A minibinder against a pentapeptide repeat protein

The site on this pentapeptide repeat-containing protein from Bacillota posed a problem of mixed chemistry. Its loops presented asparagine amides, exposed backbone and charged groups alongside a few hydrophobic side chains. A binder had to cover the nonpolar surface while giving new partners to any polar groups it removed from water.

Target sequence: MKIDRPKISPELSSKNFQDIFYEEDPTLEMCEIIDSTFENESVDRVRLYDAVIKNCKFTNTDFSNIDITDVCFENCDLSNVNLSNSSVHRVEFKNSKLIGVNFAESSLGNVKFENSILNLAAFGNSKLEKIVFNETSLNSADFFDCKLKKVEFQLCSLDEANFDQTSLKGIDISSSNFNTLTVSVSDLRGCKVSTYQAVQFATLLGLIIKD

Starting minibinder, 66 residues: MRAARVRYIDEDGVEREEIIPLDEEHGVEHYQVTRNKDVASVKVLYKDGSIETQVFRGVKEAVVIN

Co-folded model of the target and the binder:
Amino acid sequence: MKIDRPKISPELSSKNFQDIFYEEDPTLEMCEIIDSTFENESVDRVRLYDAVIKNCKFTNTDFSNIDITDVCFENCDLSNVNLSNSSVHRVEFKNSKLIGVNFAESSLGNVKFENSILNLAAFGNSKLEKIVFNETSLNSADFFDCKLKKVEFQLCSLDEANFDQTSLKGIDISSSNFNTLTVSVSDLRGCKVSTYQAVQFATLLGLIIKD
Amino acid sequence: MRAARVRYIDEDGVEREEIIPLDEEHGVEHYQVTRNKDVASVKVLYKDGSIETQVFRGVKEAVVIN
């Protein structure tokens, strides 16, 4: 599957993330932000547009209701960041930590997480369309009551991930791994799995597996 | 103090409130607070590597506060 990539201007001005405080409307656009620390802050309705963000730390920051469009994050720490009620479109996260990030009640479209850590991430009640998780850890991630359309889990770790109330129809998890998943039998209908995973899921039918 | 506040109605119909510390002074490194309708989960990863998970039912509110 191909997804739309961030549409980023070839000429970007250099900015610090703290520059967002100098605007009445908290917007950063057409910029490159490198080596900024923006931790333990709270800014509502941020708009982050047409940007490259590298080596930045945002831990424990509240960005609820953020709009992120045409942005690439590389080697960033978004651990414990609140991105609830967000709109995230044409965004890439590369080599980044998003441990415990909160995407609840959000709309994500054309987003790629590459070589990243999203353990404990929360996506509850979100719409995810055209999403690629590649070589990404999602252990204990919560996908409760999500709408997943054209979502790929390529070489991911999904141990203890929660897909309760989330249909996996047409979703391929065969290249990923887990010891346990939370999912109902009805939501597994049409999910593409490996032979080994099919055996793992047989216990949902009450089968006792003897080896 | 950063904390998870969970307000819920227990099985006896009694209103309850739980405050779970999420700040660094309580040794918290990472956390996950999730809610769906009337069920909430609070997972806390501590700096010593321990993990605690609490699940609440009958939930009216589950939020992170400061």

All structures and outcomes here were computed predictions, and none was tested experimentally.

The starting binder met the target mainly through its third strand. Binder His30 lay against target Ile99, and binder Tyr31 made a backbone hydrogen bond to target Asn80. Binder Gln32 hydrogen-bonded to the backbone of target Leu120, Ala121 and Ser140, while binder Thr34 and Asn36 rested on target Asp142 and Phe144, respectively. From a loop, binder Arg2 reached target Asn60. Each variant was made from, and compared with, the current lead, meaning the best design up to that point.

1. What happened to predicted binding with I65V was that it stayed put. Binder Ile65, on strand 6, had no lasting contact with the target, and neither did valine. Removing one carbon away from the interface apparently mattered little, and the starting design remained the current lead.

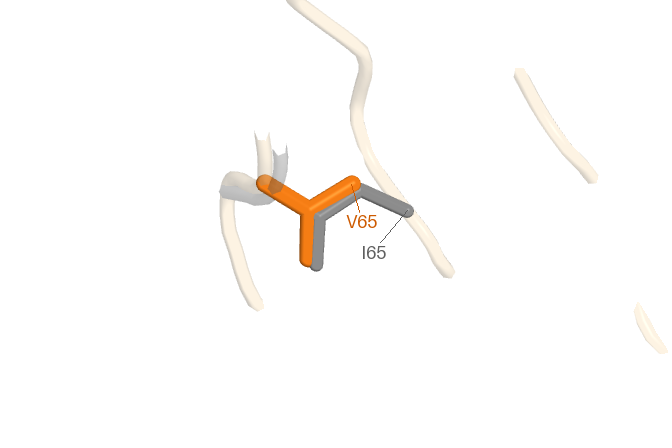
Binder I65V, with the old side chain gray and the new one orange; target residues, blue in close-ups, are too distant to be drawn here. Dashes in these pictures mark polar contacts in a single prediction; the text counts only contacts that most of the models share.

2. E18K appeared inconsequential for modelled binding. The substitution reversed a charge on binder strand 2, but neither glutamate nor lysine found a steady partner on the target, which probably explained the indifference. It was not carried forward.

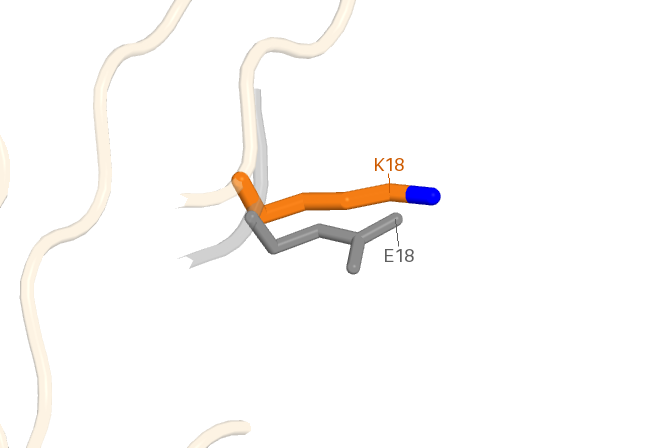
Binder E18K, with no target residue near enough to be drawn.

3. Consider K60E. Relative to the current lead, predicted affinity was neither raised nor lowered. Binder position 60, on strand 6, made no stable target contact with either charge. Elsewhere, binder Arg2 lost its packing against target Asn60, without an evident net cost. Lysine was retained.

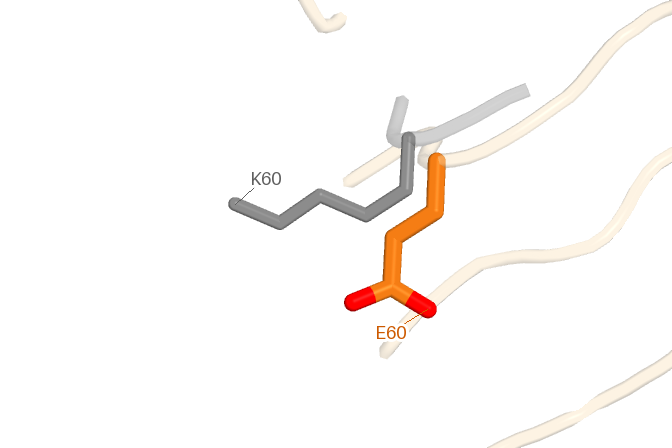
Binder K60E, with no target residue in drawing range.

4. When the binder took on E29F, its predicted engagement with the target was severely impaired. Binder Glu29, on strand 3, had only grazed target Asn80, yet with phenylalanine the binder could no longer be placed reliably. An aromatic ring may have suited this polar spot less well than a carboxylate, though so faint a contact did not explain the size of the loss. The variant was dropped.

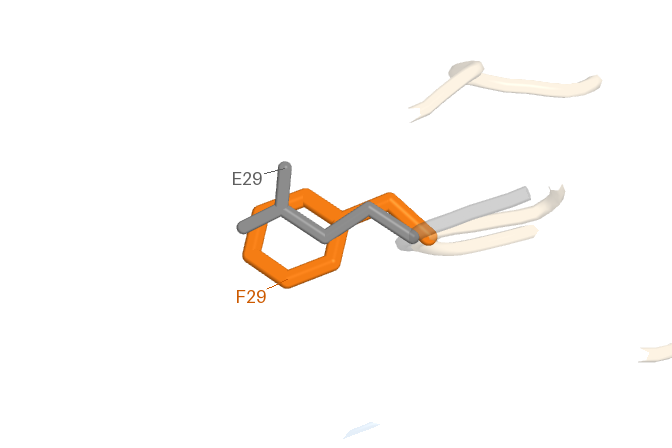
Binder E29F, with no target residue close enough to appear.

5. R2T/H30F/R35K, compared with the current lead, was predicted to enhance affinity for the target. On strand 3, binder Phe30 kept the contact that histidine had made with target Ile99 and also lay against target Ser79. Binder Thr2 gave up the arginine's packing on target Asn60, and binder Lys35 lost a marginal contact with target Asn125. A less polar ring beside isoleucine was a plausible benefit, but no single substitution could be credited. All three were carried into the new lead.

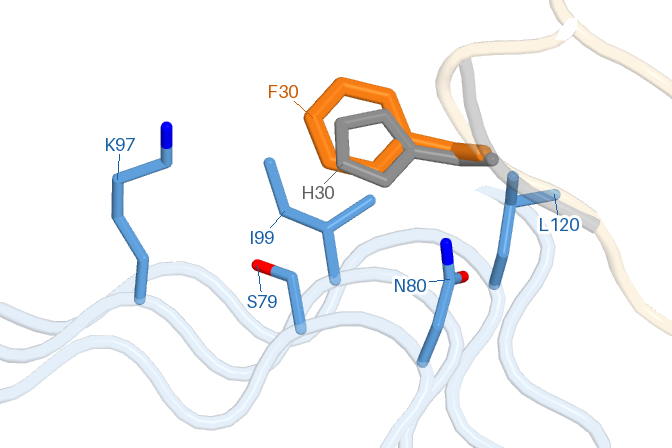
Binder H30F with target Ser79, Asn80, Lys97, Ile99 and Leu120.

6. With E29T, what happened to computed binding was that it fell sharply. In the current lead, binder Glu29 made a backbone hydrogen bond to target Asn80, whereas threonine gave no dependable bound arrangement. Threonine has the same backbone groups, so the loss pointed to the side chain. Since phenylalanine had also fared badly, the charge or flexible reach of glutamate seemed to matter, and it was kept.

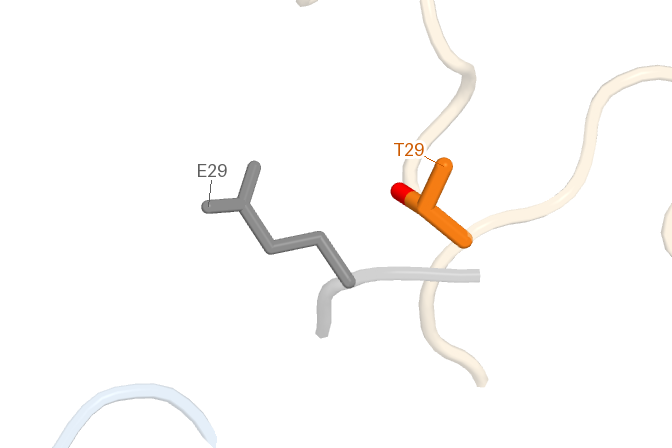
Binder E29T, with no target residue near enough to be shown.

7. F30T appeared strongly detrimental to predicted binding. The ring of binder Phe30 had rested on target Ser79 and Ile99, and with threonine the binder's position became uncertain. Threonine puts a branch and a hydroxyl immediately beside the backbone, which may have fitted poorly between neighbours that both hydrogen-bonded to target Asn80. The current lead was unchanged.

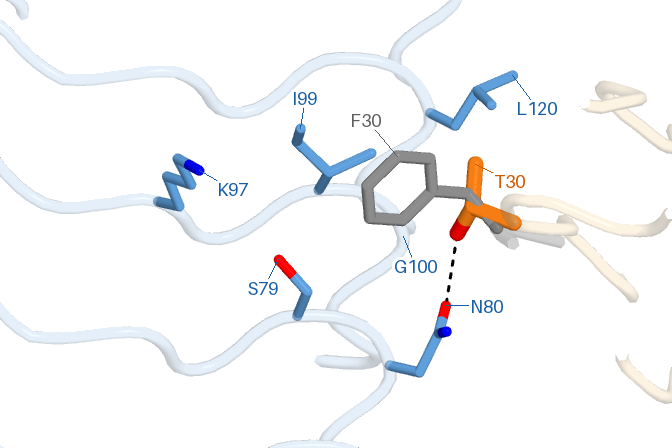
Binder F30T with target Ser79, Asn80, Lys97, Ile99, Gly100 and Leu120.

8. Consider Y31K. Against the current lead, the binder's expected affinity was greatly lowered. Binder Tyr31, on strand 3, had both packed against target Asn80 and made a backbone hydrogen bond to it. Lysine preserved the hydrogen bond but lost the packing. This suggested that the backbone bond alone was insufficient, and that a flat ring covered the asparagine better than a flexible, charged chain. Tyrosine stayed.

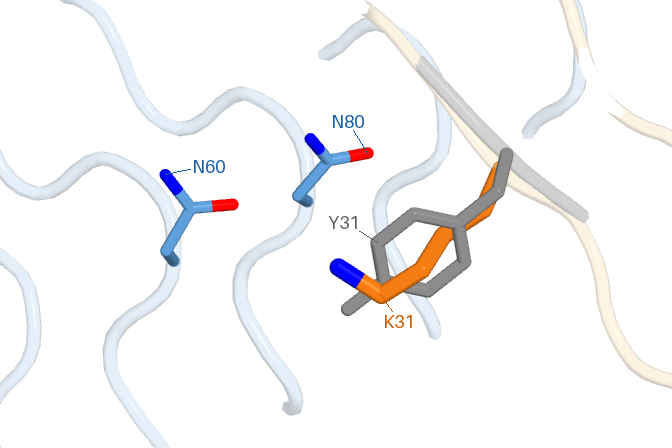
Binder Y31K beside target Asn60 and Asn80.

9. When the binder took on T2R, its modelled engagement with the target was enhanced. Binder Thr2 had made no persistent contact, while the restored arginine packed against target Asn60 and hydrogen-bonded to it. Its length and guanidinium donors presumably let it reach the asparagine from the loop. The result also implied that the gain in variant 5 had come from H30F, R35K or both. This variant became the current lead.

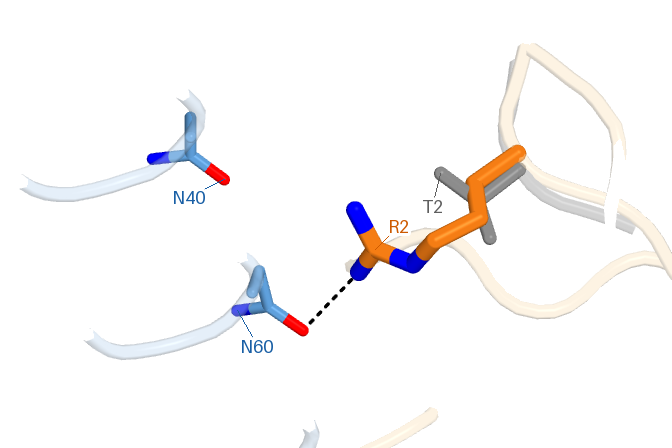
Binder T2R beside target Asn40 and Asn60.

10. F30T, compared with this new lead, was predicted to reduce affinity greatly. As in variant 7, the packing of binder Phe30 on target Ser79 and Ile99 gave way to an unreliable complex. Having binder Arg2 back evidently did not compensate for threonine at this point in the strand, and the variant was set aside.

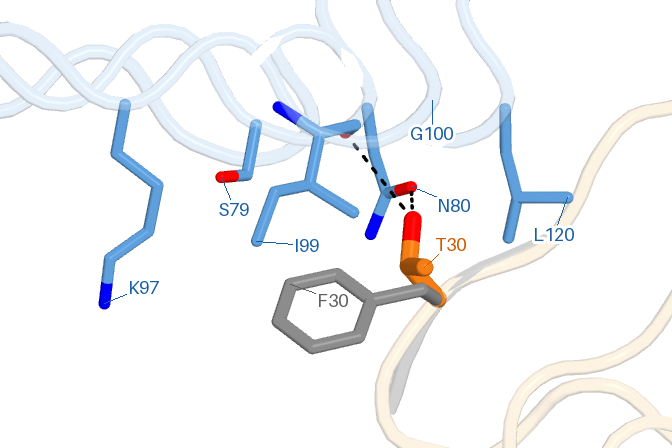
Binder F30T amid target Ser79, Asn80, Lys97, Ile99, Gly100 and Leu120.

11. What happened to predicted binding with F30D/K43N/L45I was that it dropped steeply. Binder Phe30 had contacted target Ser79 and Ile99, while binder Lys43 and Leu45, on strand 4, both leaned on target Leu120. The variant had no well-defined placement. A carboxylate beside nonpolar surface could have been costly, as could shortening or reshaping the side chains around the target leucine, but these effects could not be separated. None of the substitutions was kept.

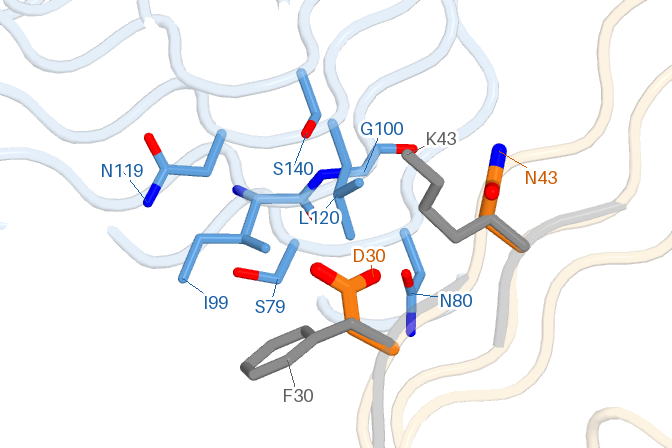
Binder K43N and F30D laid onto the earlier design's pose, with target Ser79, Asn80, Ile99, Gly100, Asn119, Leu120 and Ser140.

12. I65N appeared to make little difference to computed binding. Like isoleucine and valine before it, asparagine at binder position 65 formed no steady contact with the target. The interface thus seemed insensitive even to a change of polarity at this strand 6 position. The current lead stood.

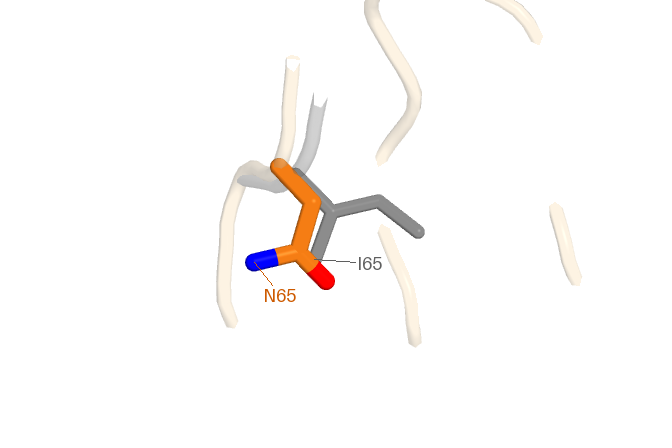
Binder I65N, with no target residue close enough to be drawn.

13. Consider F30L/N36Y/L45W. Relative to the current lead, predicted affinity was much lower. Binder Phe30 had lain against target Ser79 and Ile99, binder Asn36 against target Phe144, and binder Leu45 against target Leu120. No trustworthy contacts could be assigned afterwards. The added aromatic bulk may have crowded the interface, or the branched leucine may have fitted poorly, but the cause remained unresolved. The variant was discarded.

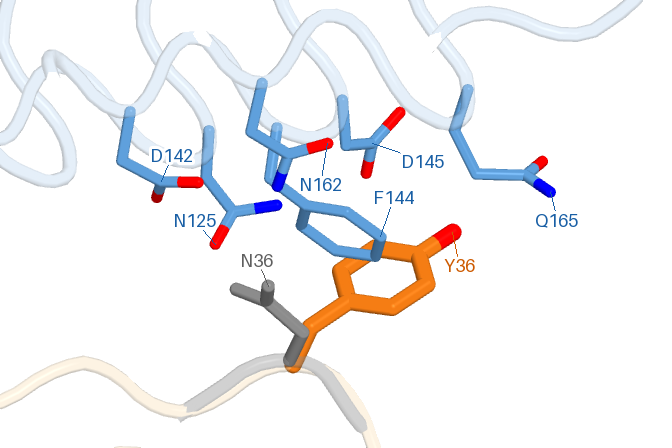
Binder N36Y laid onto the earlier design's pose, with target Asn125, Asp142, Phe144, Asp145, Asn162 and Gln165.

14. Once the binder took on Q32L, its expected engagement with the target was badly impaired. Binder Gln32, in strand 3, had hydrogen-bonded to the backbone of target Leu120 and Ser140 while also packing on that leucine. The variant settled into no convincing bound position. A leucine side chain offers similar bulk but no donor or acceptor, so it probably left the target's backbone groups without partners. Glutamine was retained.

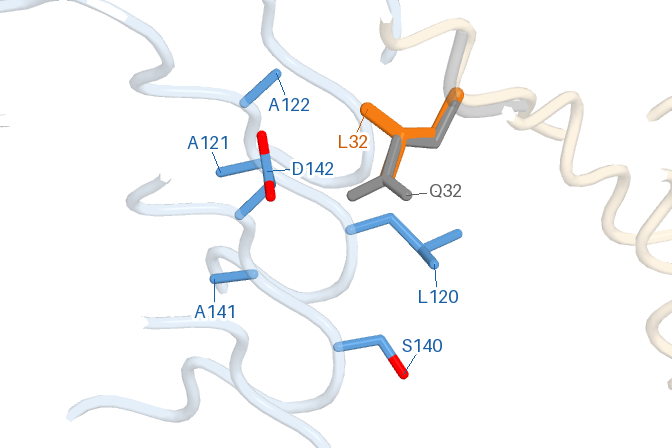
Binder Q32L laid onto the earlier design's pose, with target Leu120, Ala121, Ala122, Ser140, Ala141 and Asp142.

15. N36R, compared with the current lead, was predicted to preserve affinity. Binder Arg36 kept the asparagine's contact with target Phe144, added packing on target Asn162 and formed a salt bridge with target Asp142. The extra contacts brought no clear gain, perhaps because desolvating and ordering a long, charged side chain offset them. The substitution was not adopted.

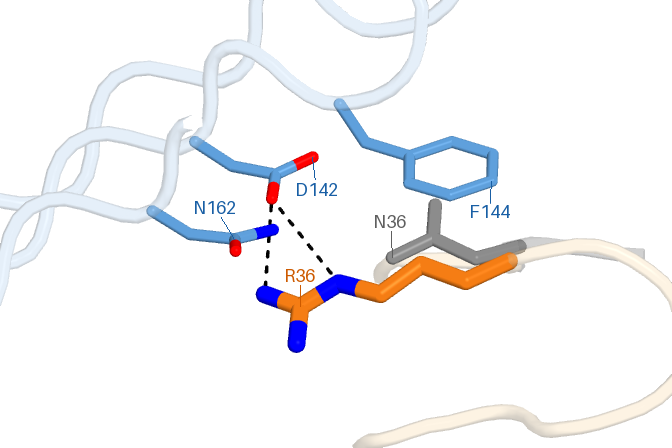
Binder N36R with target Asp142, Phe144 and Asn162.

16. With F30P, what happened to modelled binding was that it went far down. Proline removed the binder ring that had covered target Ser79 and Ile99, and the complex became poorly defined. Proline also lacks a backbone NH and restricts the chain's geometry, so it may have distorted strand 3 where the flanking residues bonded to target Asn80. The current lead did not change.

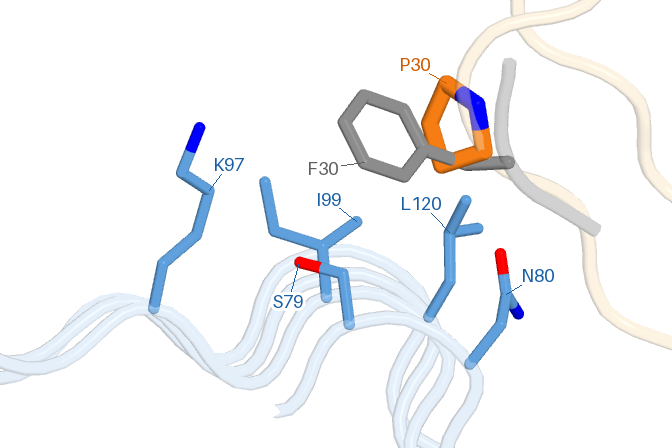
Binder F30P with target Ser79, Asn80, Lys97, Ile99 and Leu120.

17. F30G appeared beneficial to predicted binding. The ring's packing on target Ser79 and Ile99 was lost, and binder Gly30 only brushed target Asn80, Ile99 and Leu120. Elsewhere, however, binder Glu29 gained a salt bridge with target Lys97, binder Arg2 a hydrogen bond to target Asn40, and binder Gln32 a hydrogen bond to the backbone of target Ala121. Removing the side chain may have let the strand settle so that its polar groups met their partners. On that reading, flat rings had been tolerated here, whereas threonine and proline had interfered close to the backbone. Glycine was carried into the new lead.

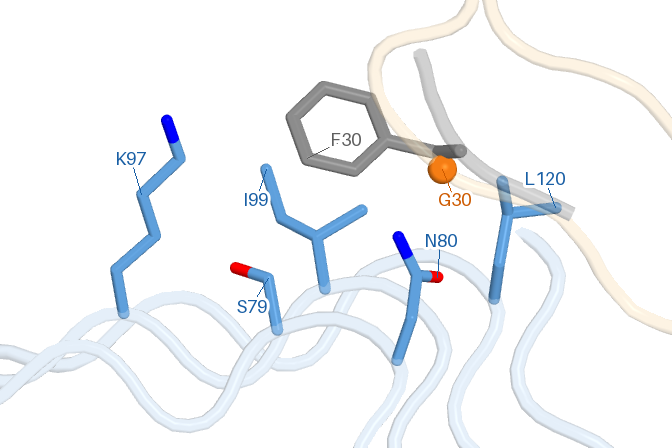
Binder F30G with target Ser79, Asn80, Lys97, Ile99 and Leu120.

18. Consider N36I. Relative to the current lead, computed affinity was lowered. Binder Ile36 rested on target Phe144 just as asparagine had, so the contacts did not explain the decline. Since arginine had been tolerated in the previous lead, the position may have preferred a polar side chain without a branch next to the backbone. Asparagine was kept.

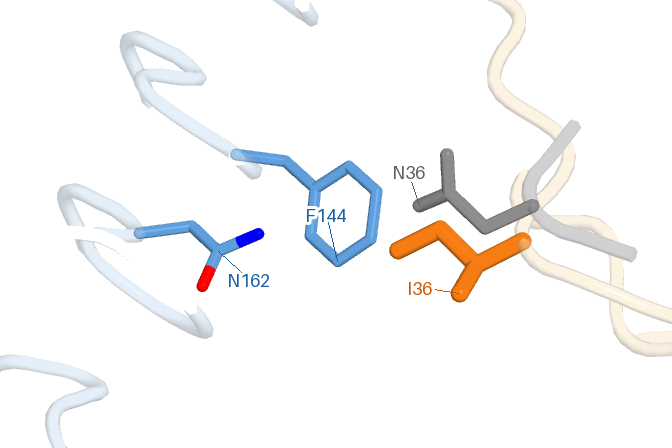
Binder N36I beside target Phe144 and Asn162.

The best design overall was variant 17, which differed from the start by H30G/R35K. Its interface was modelled with confidence, and it was predicted to bind far better than the starting design.

Final sequence: MRAARVRYIDEDGVEREEIIPLDEEHGVEGYQVTKNKDVASVKVLYKDGSIETQVFRGVKEAVVIN

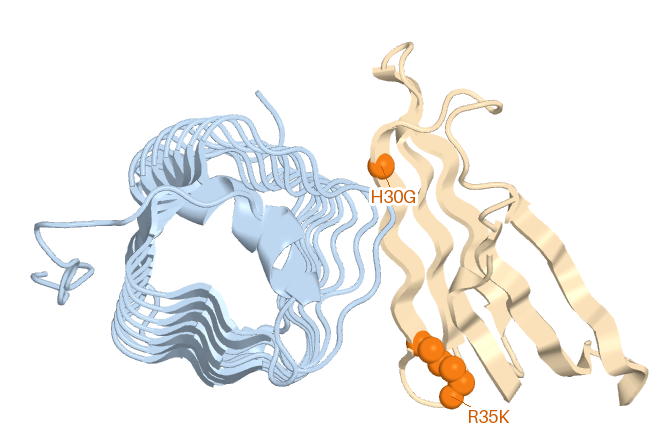
The whole final complex, with the target pale blue, the binder pale orange and the changes from the start, H30G/R35K, as orange spheres.

For this target, the predictions favored an interface carried by binder strand 3, with polar groups matched to the target's loops. Binder Glu29 supplied a backbone hydrogen bond to target Asn80 and a carboxylate for target Lys97. Binder Tyr31 combined a backbone bond with aromatic cover for target Asn80, and binder Gln32 offered an amide to the backbone of target Leu120, Ala121 and Ser140. Glycine did best at binder position 30, and the long, hydrogen-bonding Arg2 did better than threonine, reaching target Asn40 and Asn60.

At binder position 36, the predictions accepted asparagine or arginine against target Phe144. Binder Thr34 rested on target Asp142, binder Lys43 on target Leu120, and binder Leu45 on target Ile99 and Leu120, although none of these, nor R35K, was tested alone. The substitutions tried at binder positions 18, 60 and 65 made little difference. The predictions argued against phenylalanine or threonine at binder position 29, threonine or proline at 30, lysine at 31, leucine at 32 and, less strongly, isoleucine at 36.